# Editing a nanobody against a cysteine methyltransferase

The target was a cysteine methyltransferase from an Acidobacteriota bacterium.

Target sequence: MDSAIIRNEIYRIVRKIPRGSVLSYGDIGRIVGTGPRQVAAAMRACPAGLPWHRVVGAGGTIRTPGEYAWIQRERLIAEGIRFRGRGFSYDLYRWKTGKYPH

Starting nanobody, numbered sequentially and not by an antibody scheme: QVQLVESGGGSVQAGGSLRLSCAASGSLSKGWIFGWFRQAPGKEREGVAALPIEDGQAYYANSVKGRFTVSLDNAKNTVYLQMNSLKPEDTALYYCAAFYDDPPTPAAGERNMYWGQGTQVTVSA

This is the structural model for those sequences.
């Protein structure tokens, strides 16, 4: 399968994640037919303007390092996600329409 | 490449105000976020405020909400931090930063991140 095609599908899904909702790297992978590592690699090459902050680690965790972690957390809080310690309840905020057609 | 130069630091009594400036050189586009961070002696660097260049809402640390305001002057390529009602615990070295709004990966943020040299803010009791 062409890696550029999979990458573009990942970006299409990420762009559609609504404010206040999230998807995990693993869930995006299941939608497009790839693994979480490949999703993470695609996110490293992500075009500007994608809501990258809505892509989270398993179970509602922030995986980004350093200052980016603070930015991601504050953006999610501003969108209505309630954190408990360093994470949040993924199932409460998971995009329920993650059955993206393709 | 982006270079950032902070100014406006100094000493002030508690309850006072200071305005920090951060002049950016180079081309800044809609994909950038300006941030202010601070580091007090013996503490880790912490986020203070951030402002996406593109029609974005500013973000503030809980400890400064209602007291600090971040703003951008696009014509001067300068971001400001207005600090009011200053407290001794605001004493720190304040850094301006510019982040390209890139995907969150362990290594990517470091490559798309520019820092100023820092400006000292000291608040006397």
């Amino acid at each position: 399968m062409d890696s550029a095609i999979i990458r573009n599908e990942i970006y299409r899904i990420v762009r559609k994640i609504p404010r206040g909702s999230v998807l995990s790297y693993g869930d995006i992978g299941r939608i497009v037919g790839t693994g979480p590592r490949q999703v993470a690699a695609a996110m490293r090459a992500c075009p500007a303007g994608l809501p990258w902050h809505r892509v989270v680690g398993a179970g509602g965790t922030i995986r980004t390092p350093g200052e980016y972690a603070w930015i991601q957390r504050e953006r999610l809080i501003a969108e209505g996600i309630r954190f408990r310690g360093r994470g949040f309840s993924y199932d409460l905020y998971r995009w329920k329409t993650g059955k993206y057609p393709h | 490449q982006v270079q950032l130069v902070e100014s406006g630091g100094g000493s002030v009594q508690a309850g006072g105000s200071l305005r920090l400036s951060c002049a950016a050189s180079g081309s800044l586009s809609k994909g950038w976020i300006f941030g202010w961070f601070r580091q007090a002696p013996g503490k880790e660097r912490e986020g203070v405020a951030a402002l996406p260049i593109e029609d974005g809402q500013a973000y503030y640390a809980n400890s400064v909400k209602g007291r600090f305001t971040v703003s951008l002057d696009n014509a001067k390529n300068t971001v400001y931090l207005q600090m009011n009602s200053l407290k001794p615990e605001d004493t720190a070295l304040y850094y301006c930063a510019a982040f390209y709004d890139d995907p969150p990966t362990p290594a990517a943020g470091e490559r798309n991140m520019y820092w100023g040299q820092g400006t000292q803010v000291t608040v006397s009791a």

Every structure and binding outcome here was computed, and none was measured in an experiment.

## P104Y

So, P104Y versus its parent, the starting design: the variant was predicted to bind tighter. In the binder's CDR3 loop, Pro104 had rested on target Trp52 and Thr64, with a backbone hydrogen bond to target Tyr25. Tyrosine also bonded to Tyr25, but lay against target Met43 and Arg44.

Its neighbours adjusted. Binder Pro103 left target Met43, Arg44 and Cys46 for Tyr68, while binder Thr105 and Asn112 gained hydrogen bonds to the target's Arg44 backbone and Tyr68, respectively. The benefit may have come from the broad aromatic ring, the rearranged loop, or both. This variant became the parent.

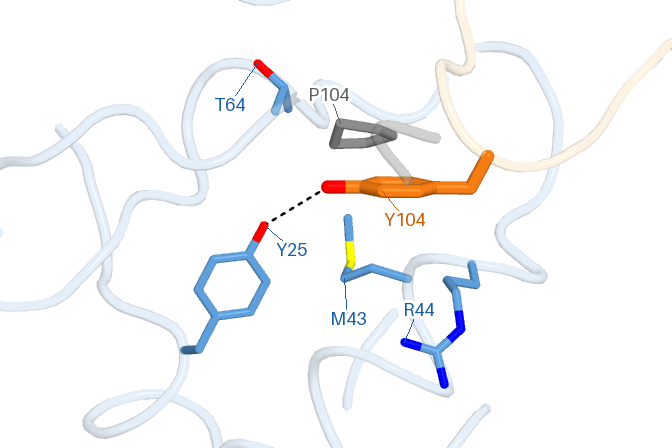
P104Y with the old binder laid onto the new pose, showing the old side chain in gray, the new one in orange, and target Tyr25, Met43, Arg44 and Thr64 in blue. Each close-up shows one of several predicted models, with close polar atoms joined by dashes; only those that persist from model to model count as bonds in the text.

## Y100F

Relative to the parent, Y100F was predicted to bind about the same. Binder Tyr100, in CDR3, hydrogen-bonded to target Tyr68 through its backbone, and phenylalanine did likewise. That bond did not involve the binder's hydroxyl, which probably explains why removing it mattered so little. The edit was not kept.

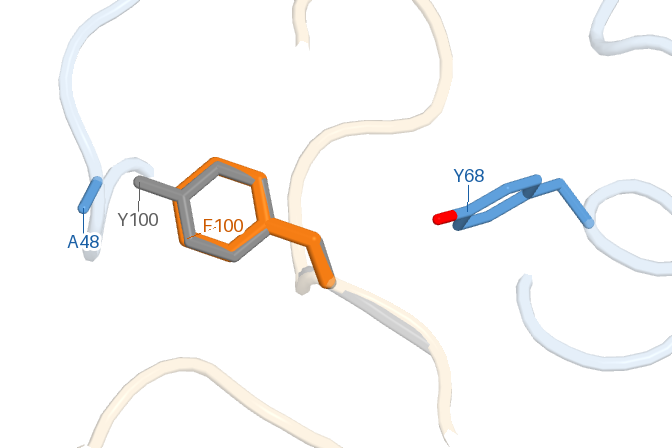
Y100F beside target Ala48 and Tyr68.

## P103T

For the P103T variant, the computed verdict was a severely impaired binder. Pro103 of CDR3 had nestled against target Trp52 and Tyr68, but with threonine the complex could not be modelled reliably. Proline's compact, nonpolar ring suits aromatic surfaces, and a branched, polar side chain may have fitted poorly there. Proline stayed.

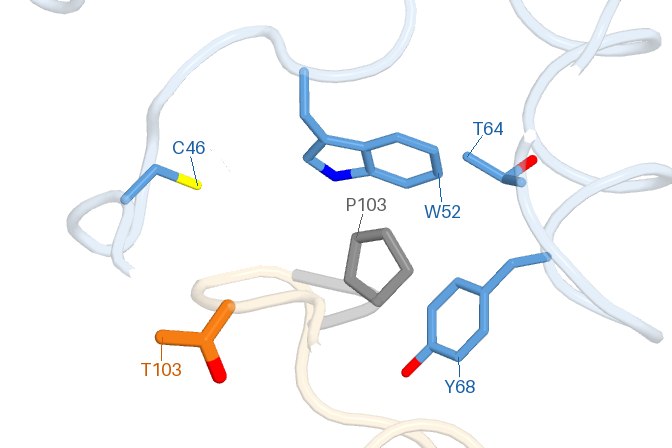
P103T laid onto the parent's pose, with target Cys46, Trp52, Thr64 and Tyr68.

## Y59D

Once Y59D was introduced, the predicted interaction weakened. Binder Tyr59, in CDR2, had lain across Glu74 and Arg75 on a target helix and hydrogen-bonded to Arg75. Aspartate can pair with arginine in principle, yet this variant had no dependable placement on the target. Losing the ring's reach and packing surface was a plausible cause, and the edit was dropped.

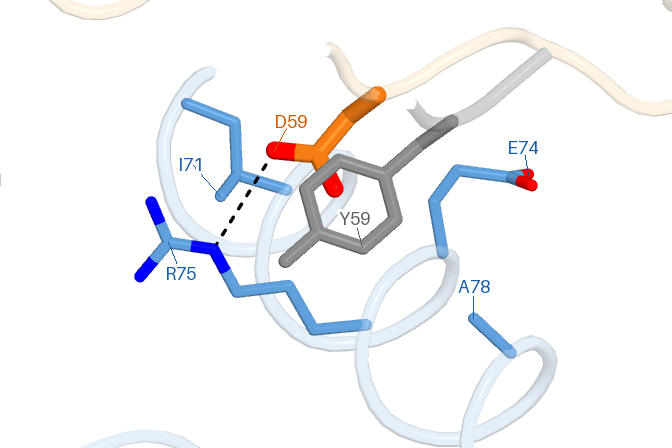
Y59D near target Ile71, Glu74, Arg75 and Ala78.

## Y59K

With Y59K, modelled binding came out far weaker than for the parent. The same binder tyrosine was lost, and again no trustworthy structure emerged. Lysine could have complemented target Glu74, but it may instead have added repulsion from target Arg75 to the cost of removing the ring. The parent stood.

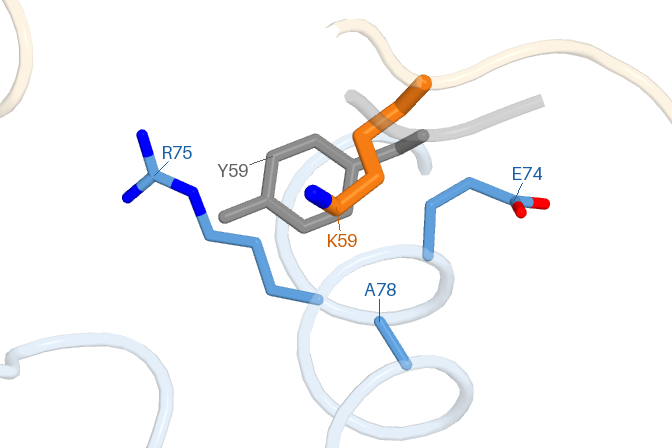
Y59K alongside target Glu74, Arg75 and Ala78.

## Y59E

So, Y59E against the parent: the variant was predicted to bind more weakly. Glutamate reaches farther than aspartate, but its placement was too uncertain to show any pairing with target Arg75. Both signs of charge had now fared poorly at binder position 59, suggesting that tyrosine's uncharged packing surface was what suited this helix. Tyrosine was retained.

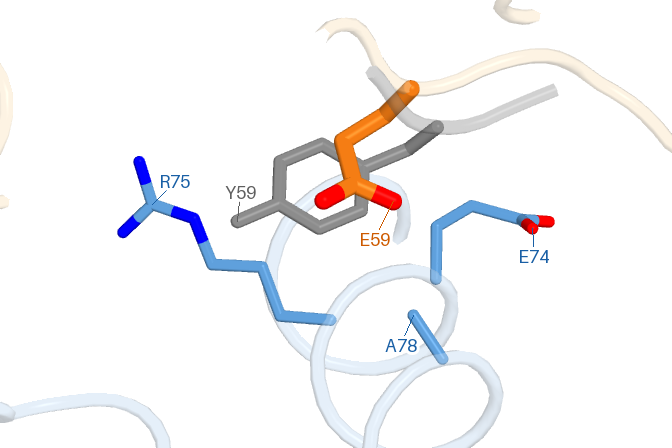
Y59E with target Glu74, Arg75 and Ala78.

## D101V

Compared with the parent, D101V was expected to bind far worse. Asp101 in CDR3 had held target Trp52 through both backbone and side-chain hydrogen bonds, and formed a salt bridge with target Arg75. Valine's side chain can supply neither a hydrogen bond nor a charge. That was the likely cost, although there was no reliable model of the variant to inspect. The edit was discarded.

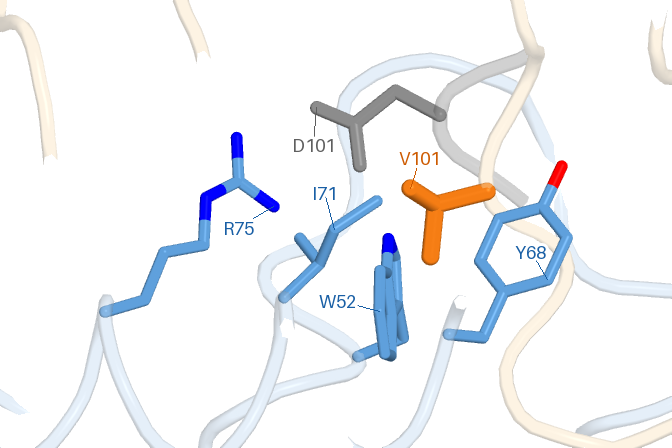
D101V laid onto the parent's pose, among target Trp52, Tyr68, Ile71 and Arg75.

## F99L

For F99L, the predicted verdict was an improved binder. Phe99 in CDR3 had touched target Glu67, Tyr68 and Ile71, whereas leucine kept only Tyr68. The contacts alone did not explain the gain, though a smaller hydrophobic side chain may have sat more comfortably against the helix. F99L joined P104Y in the new parent.

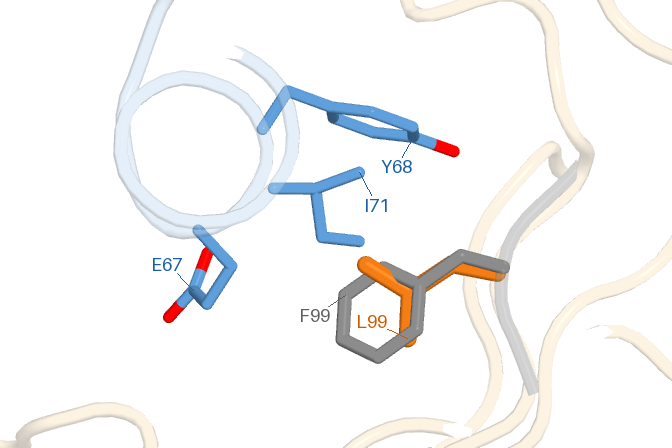
F99L facing target Glu67, Tyr68 and Ile71.

## M113I

Once M113I was in place, the modelled interaction persisted at much the same strength. Met113 in CDR3 had leaned on target Tyr68, and isoleucine, also hydrophobic, reached target Glu67 as well. Meanwhile binder Thr105 lost a hydrogen bond to the backbone of target Cys46. These changes may have offset each other, and the parent was unchanged.

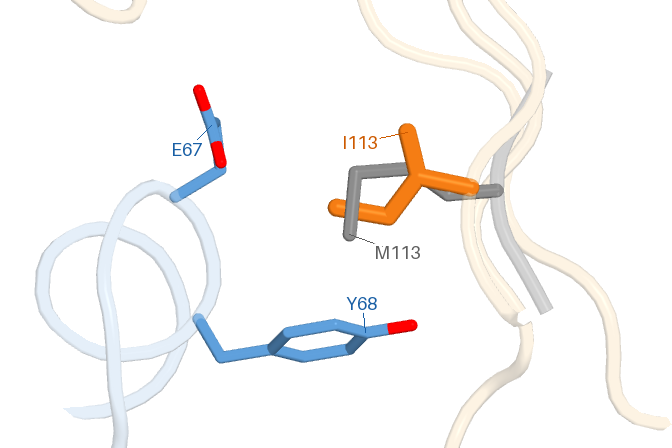
M113I next to target Glu67 and Tyr68.

## Q57A/Y100P/D101N/M113I

The set Q57A/Y100P/D101N/M113I underperformed the parent in the predictions. Binder position 57, in CDR2, had no stable contact before or after. In CDR3, Pro100 preserved the backbone bond to target Tyr68, and Ile113 met target Glu67 and Tyr68. Binder Asn101 still hydrogen-bonded to target Trp52, but lacked the backbone bond to it and the salt bridge with target Arg75.

Elsewhere, binder Leu99 gained contact with target Ile71, while binder Thr105 and Asn112 lost their hydrogen bonds. The missing charge at 101 was a reasonable suspect, but the edits came together and blame could not be assigned. The set was not adopted.

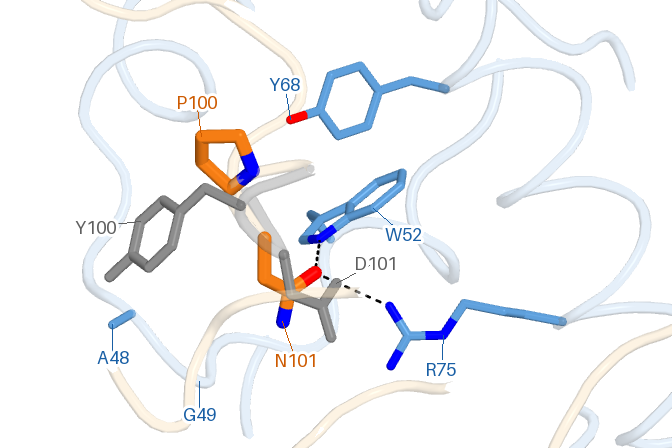
D101N and Y100P with target Ala48, Gly49, Trp52, Tyr68 and Arg75.

## P52Y

With P52Y, predicted binding came out about equal to the parent's. Binder Pro52, in CDR2, had only grazed target Arg75, whereas tyrosine pressed against it and made a hydrogen bond. However, binder Tyr59 lost its own bond to Arg75 while picking up target Ala78, and binder Thr105 lost its bond to target Cys46. One tyrosine seemed to have taken over the other's partner for no net gain. The edit was left out.

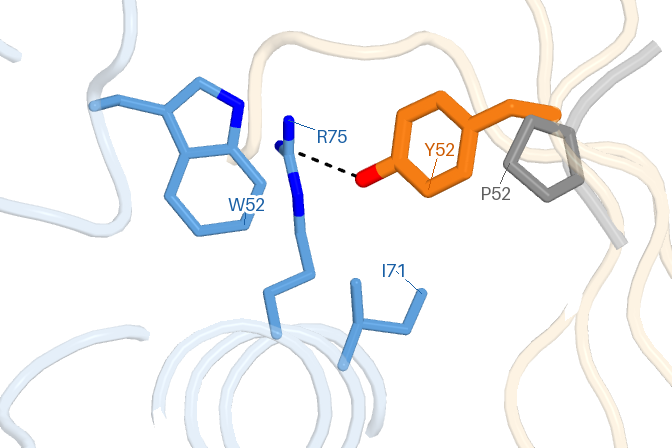
P52Y near target Trp52, Ile71 and Arg75.

## P103Y

So, P103Y versus the parent: computed binding was weaker. The binder's new tyrosine lay against target Arg44, giving up proline's contacts with target Trp52 and Tyr68, and the bond from binder Thr105 to target Cys46 disappeared. Taken with the threonine result, this suggested little room for branching or bulk beside those two aromatic residues. Proline remained.

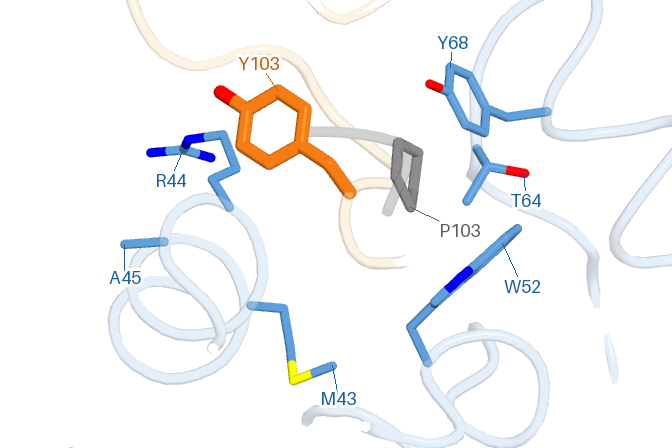
P103Y among target Met43, Arg44, Ala45, Trp52, Thr64 and Tyr68.

## F34M

Relative to the parent, F34M was expected to bind about equally well. Neither phenylalanine nor methionine at this CDR1 position made lasting contact with the target, so exchanging one hydrophobic residue for another apparently left the interface alone. The edit was not carried forward.

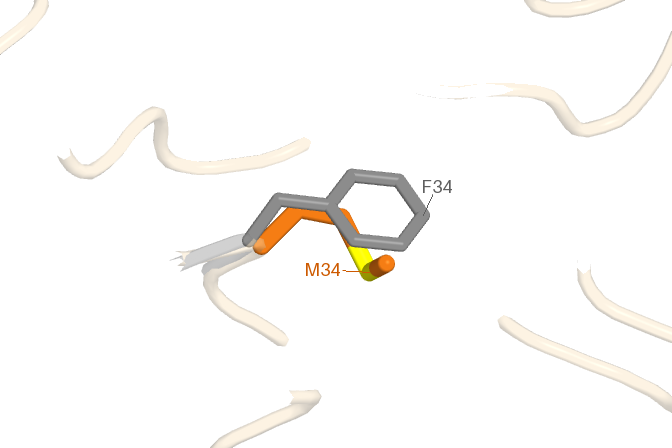
F34M, with no target residue close enough to be drawn.

## Y59V/L99N/Y100T/D102A

For Y59V/L99N/Y100T/D102A, the modelled verdict was an impaired binder. Val59 in CDR2 still touched target Glu74 and Arg75, but without tyrosine's hydrogen bond. In CDR3, Asn99 and Thr100 added side-chain hydrogen bonds to target Tyr68, and Ala102, replacing a loosely engaged aspartate, added a backbone one.

The binder also shifted on the target. Its Tyr104 lost target Arg44, its Thr105 lost target Cys46, and its Met113 lost target Tyr68. The new hydrogen bonds apparently did not repay those losses, though no single edit could be held responsible. The parent stayed.

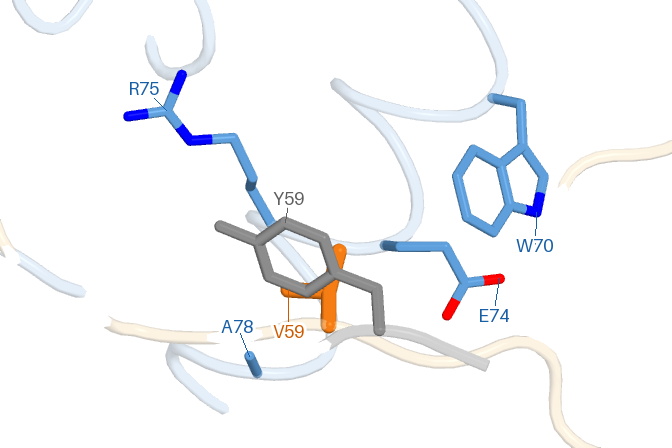
Y59V beside target Trp70, Glu74, Arg75 and Ala78.

## D101M

Once D101M was introduced, the computed interaction weakened. Binder Met101 kept the backbone bond to target Trp52, but lost the side-chain bond and the salt bridge with target Arg75. Binder Tyr59 and Thr105 also lost their hydrogen bonds, although binder Tyr104 gained contact with target Cys46. Every variant lacking Asp101 had fared worse, which pointed to a role for its carboxylate. Aspartate was kept.

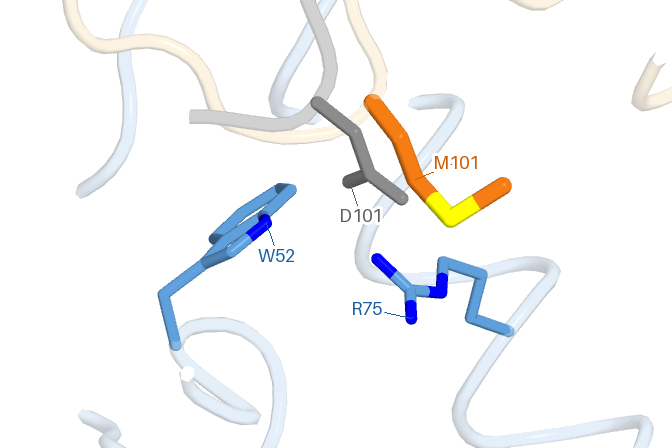
D101M with target Trp52 and Arg75.

## D102S

In predicted binding, D102S outperformed the parent. Asp102 in CDR3 had only brushed target Cys46, Pro47, Trp52 and Tyr68. Serine hydrogen-bonded to the Cys46 backbone, as binder Thr105 gave up its bond there. Binder Tyr100 also settled onto target Ala48, and binder Pro103 onto target Thr64.

A charge without a partner is costly to take out of water, so a small, neutral hydroxyl probably suited this target loop better. D102S joined P104Y and F99L in the parent.

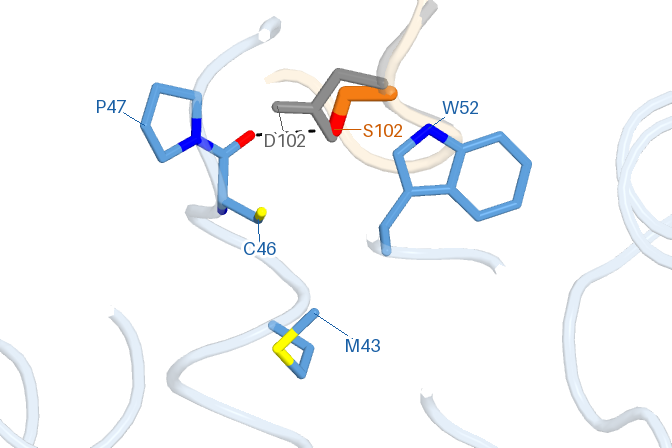
D102S near target Met43, Cys46, Pro47 and Trp52.

## P103G

With P103G, modelled binding came out level with the parent's. Binder Pro103 had sat against target Trp52, Thr64 and Tyr68, while glycine only skimmed Trp52 and Tyr68. The contacts did not explain why that loss was tolerated. Alongside the threonine and tyrosine results, on earlier parents, it suggested that compactness mattered more here than proline's rigidity. The parent kept proline.

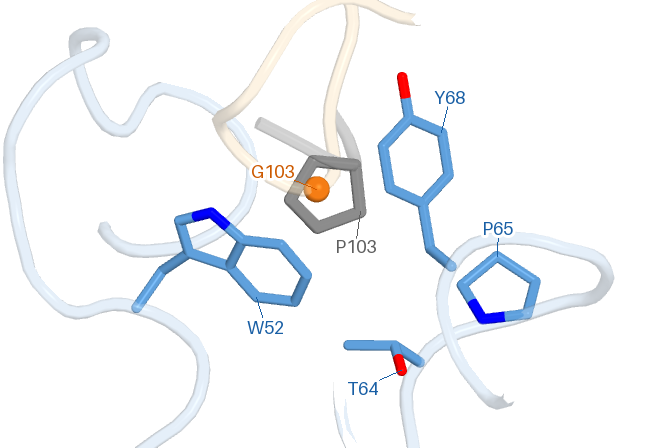
P103G beside target Trp52, Thr64, Pro65 and Tyr68.

## G31D/T105V/N112L/M113I

So, G31D/T105V/N112L/M113I against the parent: the variant was predicted to bind tighter. In CDR1, Asp31 rested on target Ala48, which glycine had scarcely reached. In CDR3, Val105 lightly touched target Arg44, as threonine had, and also Ala45. Binder Leu112 kept asparagine's backbone bond to target Tyr68, and binder Ile113 covered target Glu67 as well as Tyr68. Unedited binder Gln57 gained a hydrogen bond to target Arg19.

Somewhat broader packing may have helped. M113I alone had made little difference on an earlier parent, and the other edits were never isolated, so the credit belonged to the set. All four were kept.

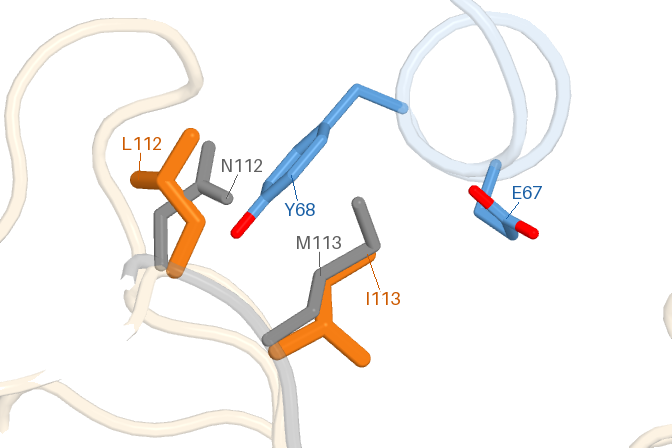
M113I and N112L with target Glu67 and Tyr68.

## G31D/F99L/D102S/P104Y/T105V/N112L/M113I together

That variant was the best overall. Its predicted binding was far better than the starting design's, and its interface was modelled with confidence.

Final sequence: QVQLVESGGGSVQAGGSLRLSCAASGSLSKDWIFGWFRQAPGKEREGVAALPIEDGQAYYANSVKGRFTVSLDNAKNTVYLQMNSLKPEDTALYYCAALYDSPYVPAAGERLIYWGQGTQVTVSA

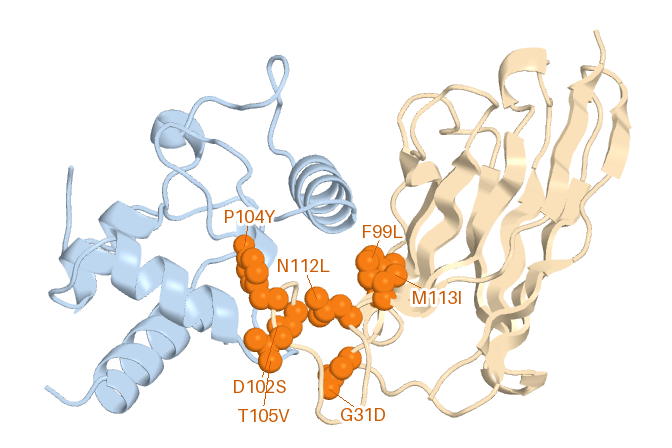
The whole final complex, with the target in pale blue, the binder in pale orange, and side chains that differ from the start as orange spheres.

## What this target wants from a binder

The predictions favored two binder anchors at target Arg75: Asp101, whose carboxylate also bonded to target Trp52, and Tyr59, which combined ring packing with a hydrogen bond. Around target Glu67 and Tyr68, they favored hydrophobic binder side chains, with leucine at 99 and either isoleucine or methionine at 113, supported by backbone bonds from positions 100 and 112. Framework Phe37 and Trp115 also met this helix, but were never varied.

Near the tip of CDR3, the models preferred a small hydrogen-bonding serine at 102, a compact proline or glycine at 103, and tyrosine at 104, which finally lay against target Arg44 and Pro65.

They disfavored charge at binder position 59, uncharged replacements for Asp101, and branched or bulky residues at 103. Extra hydrogen bonds were no guarantee of better predicted binding, particularly when they came at the expense of contacts the binder already had.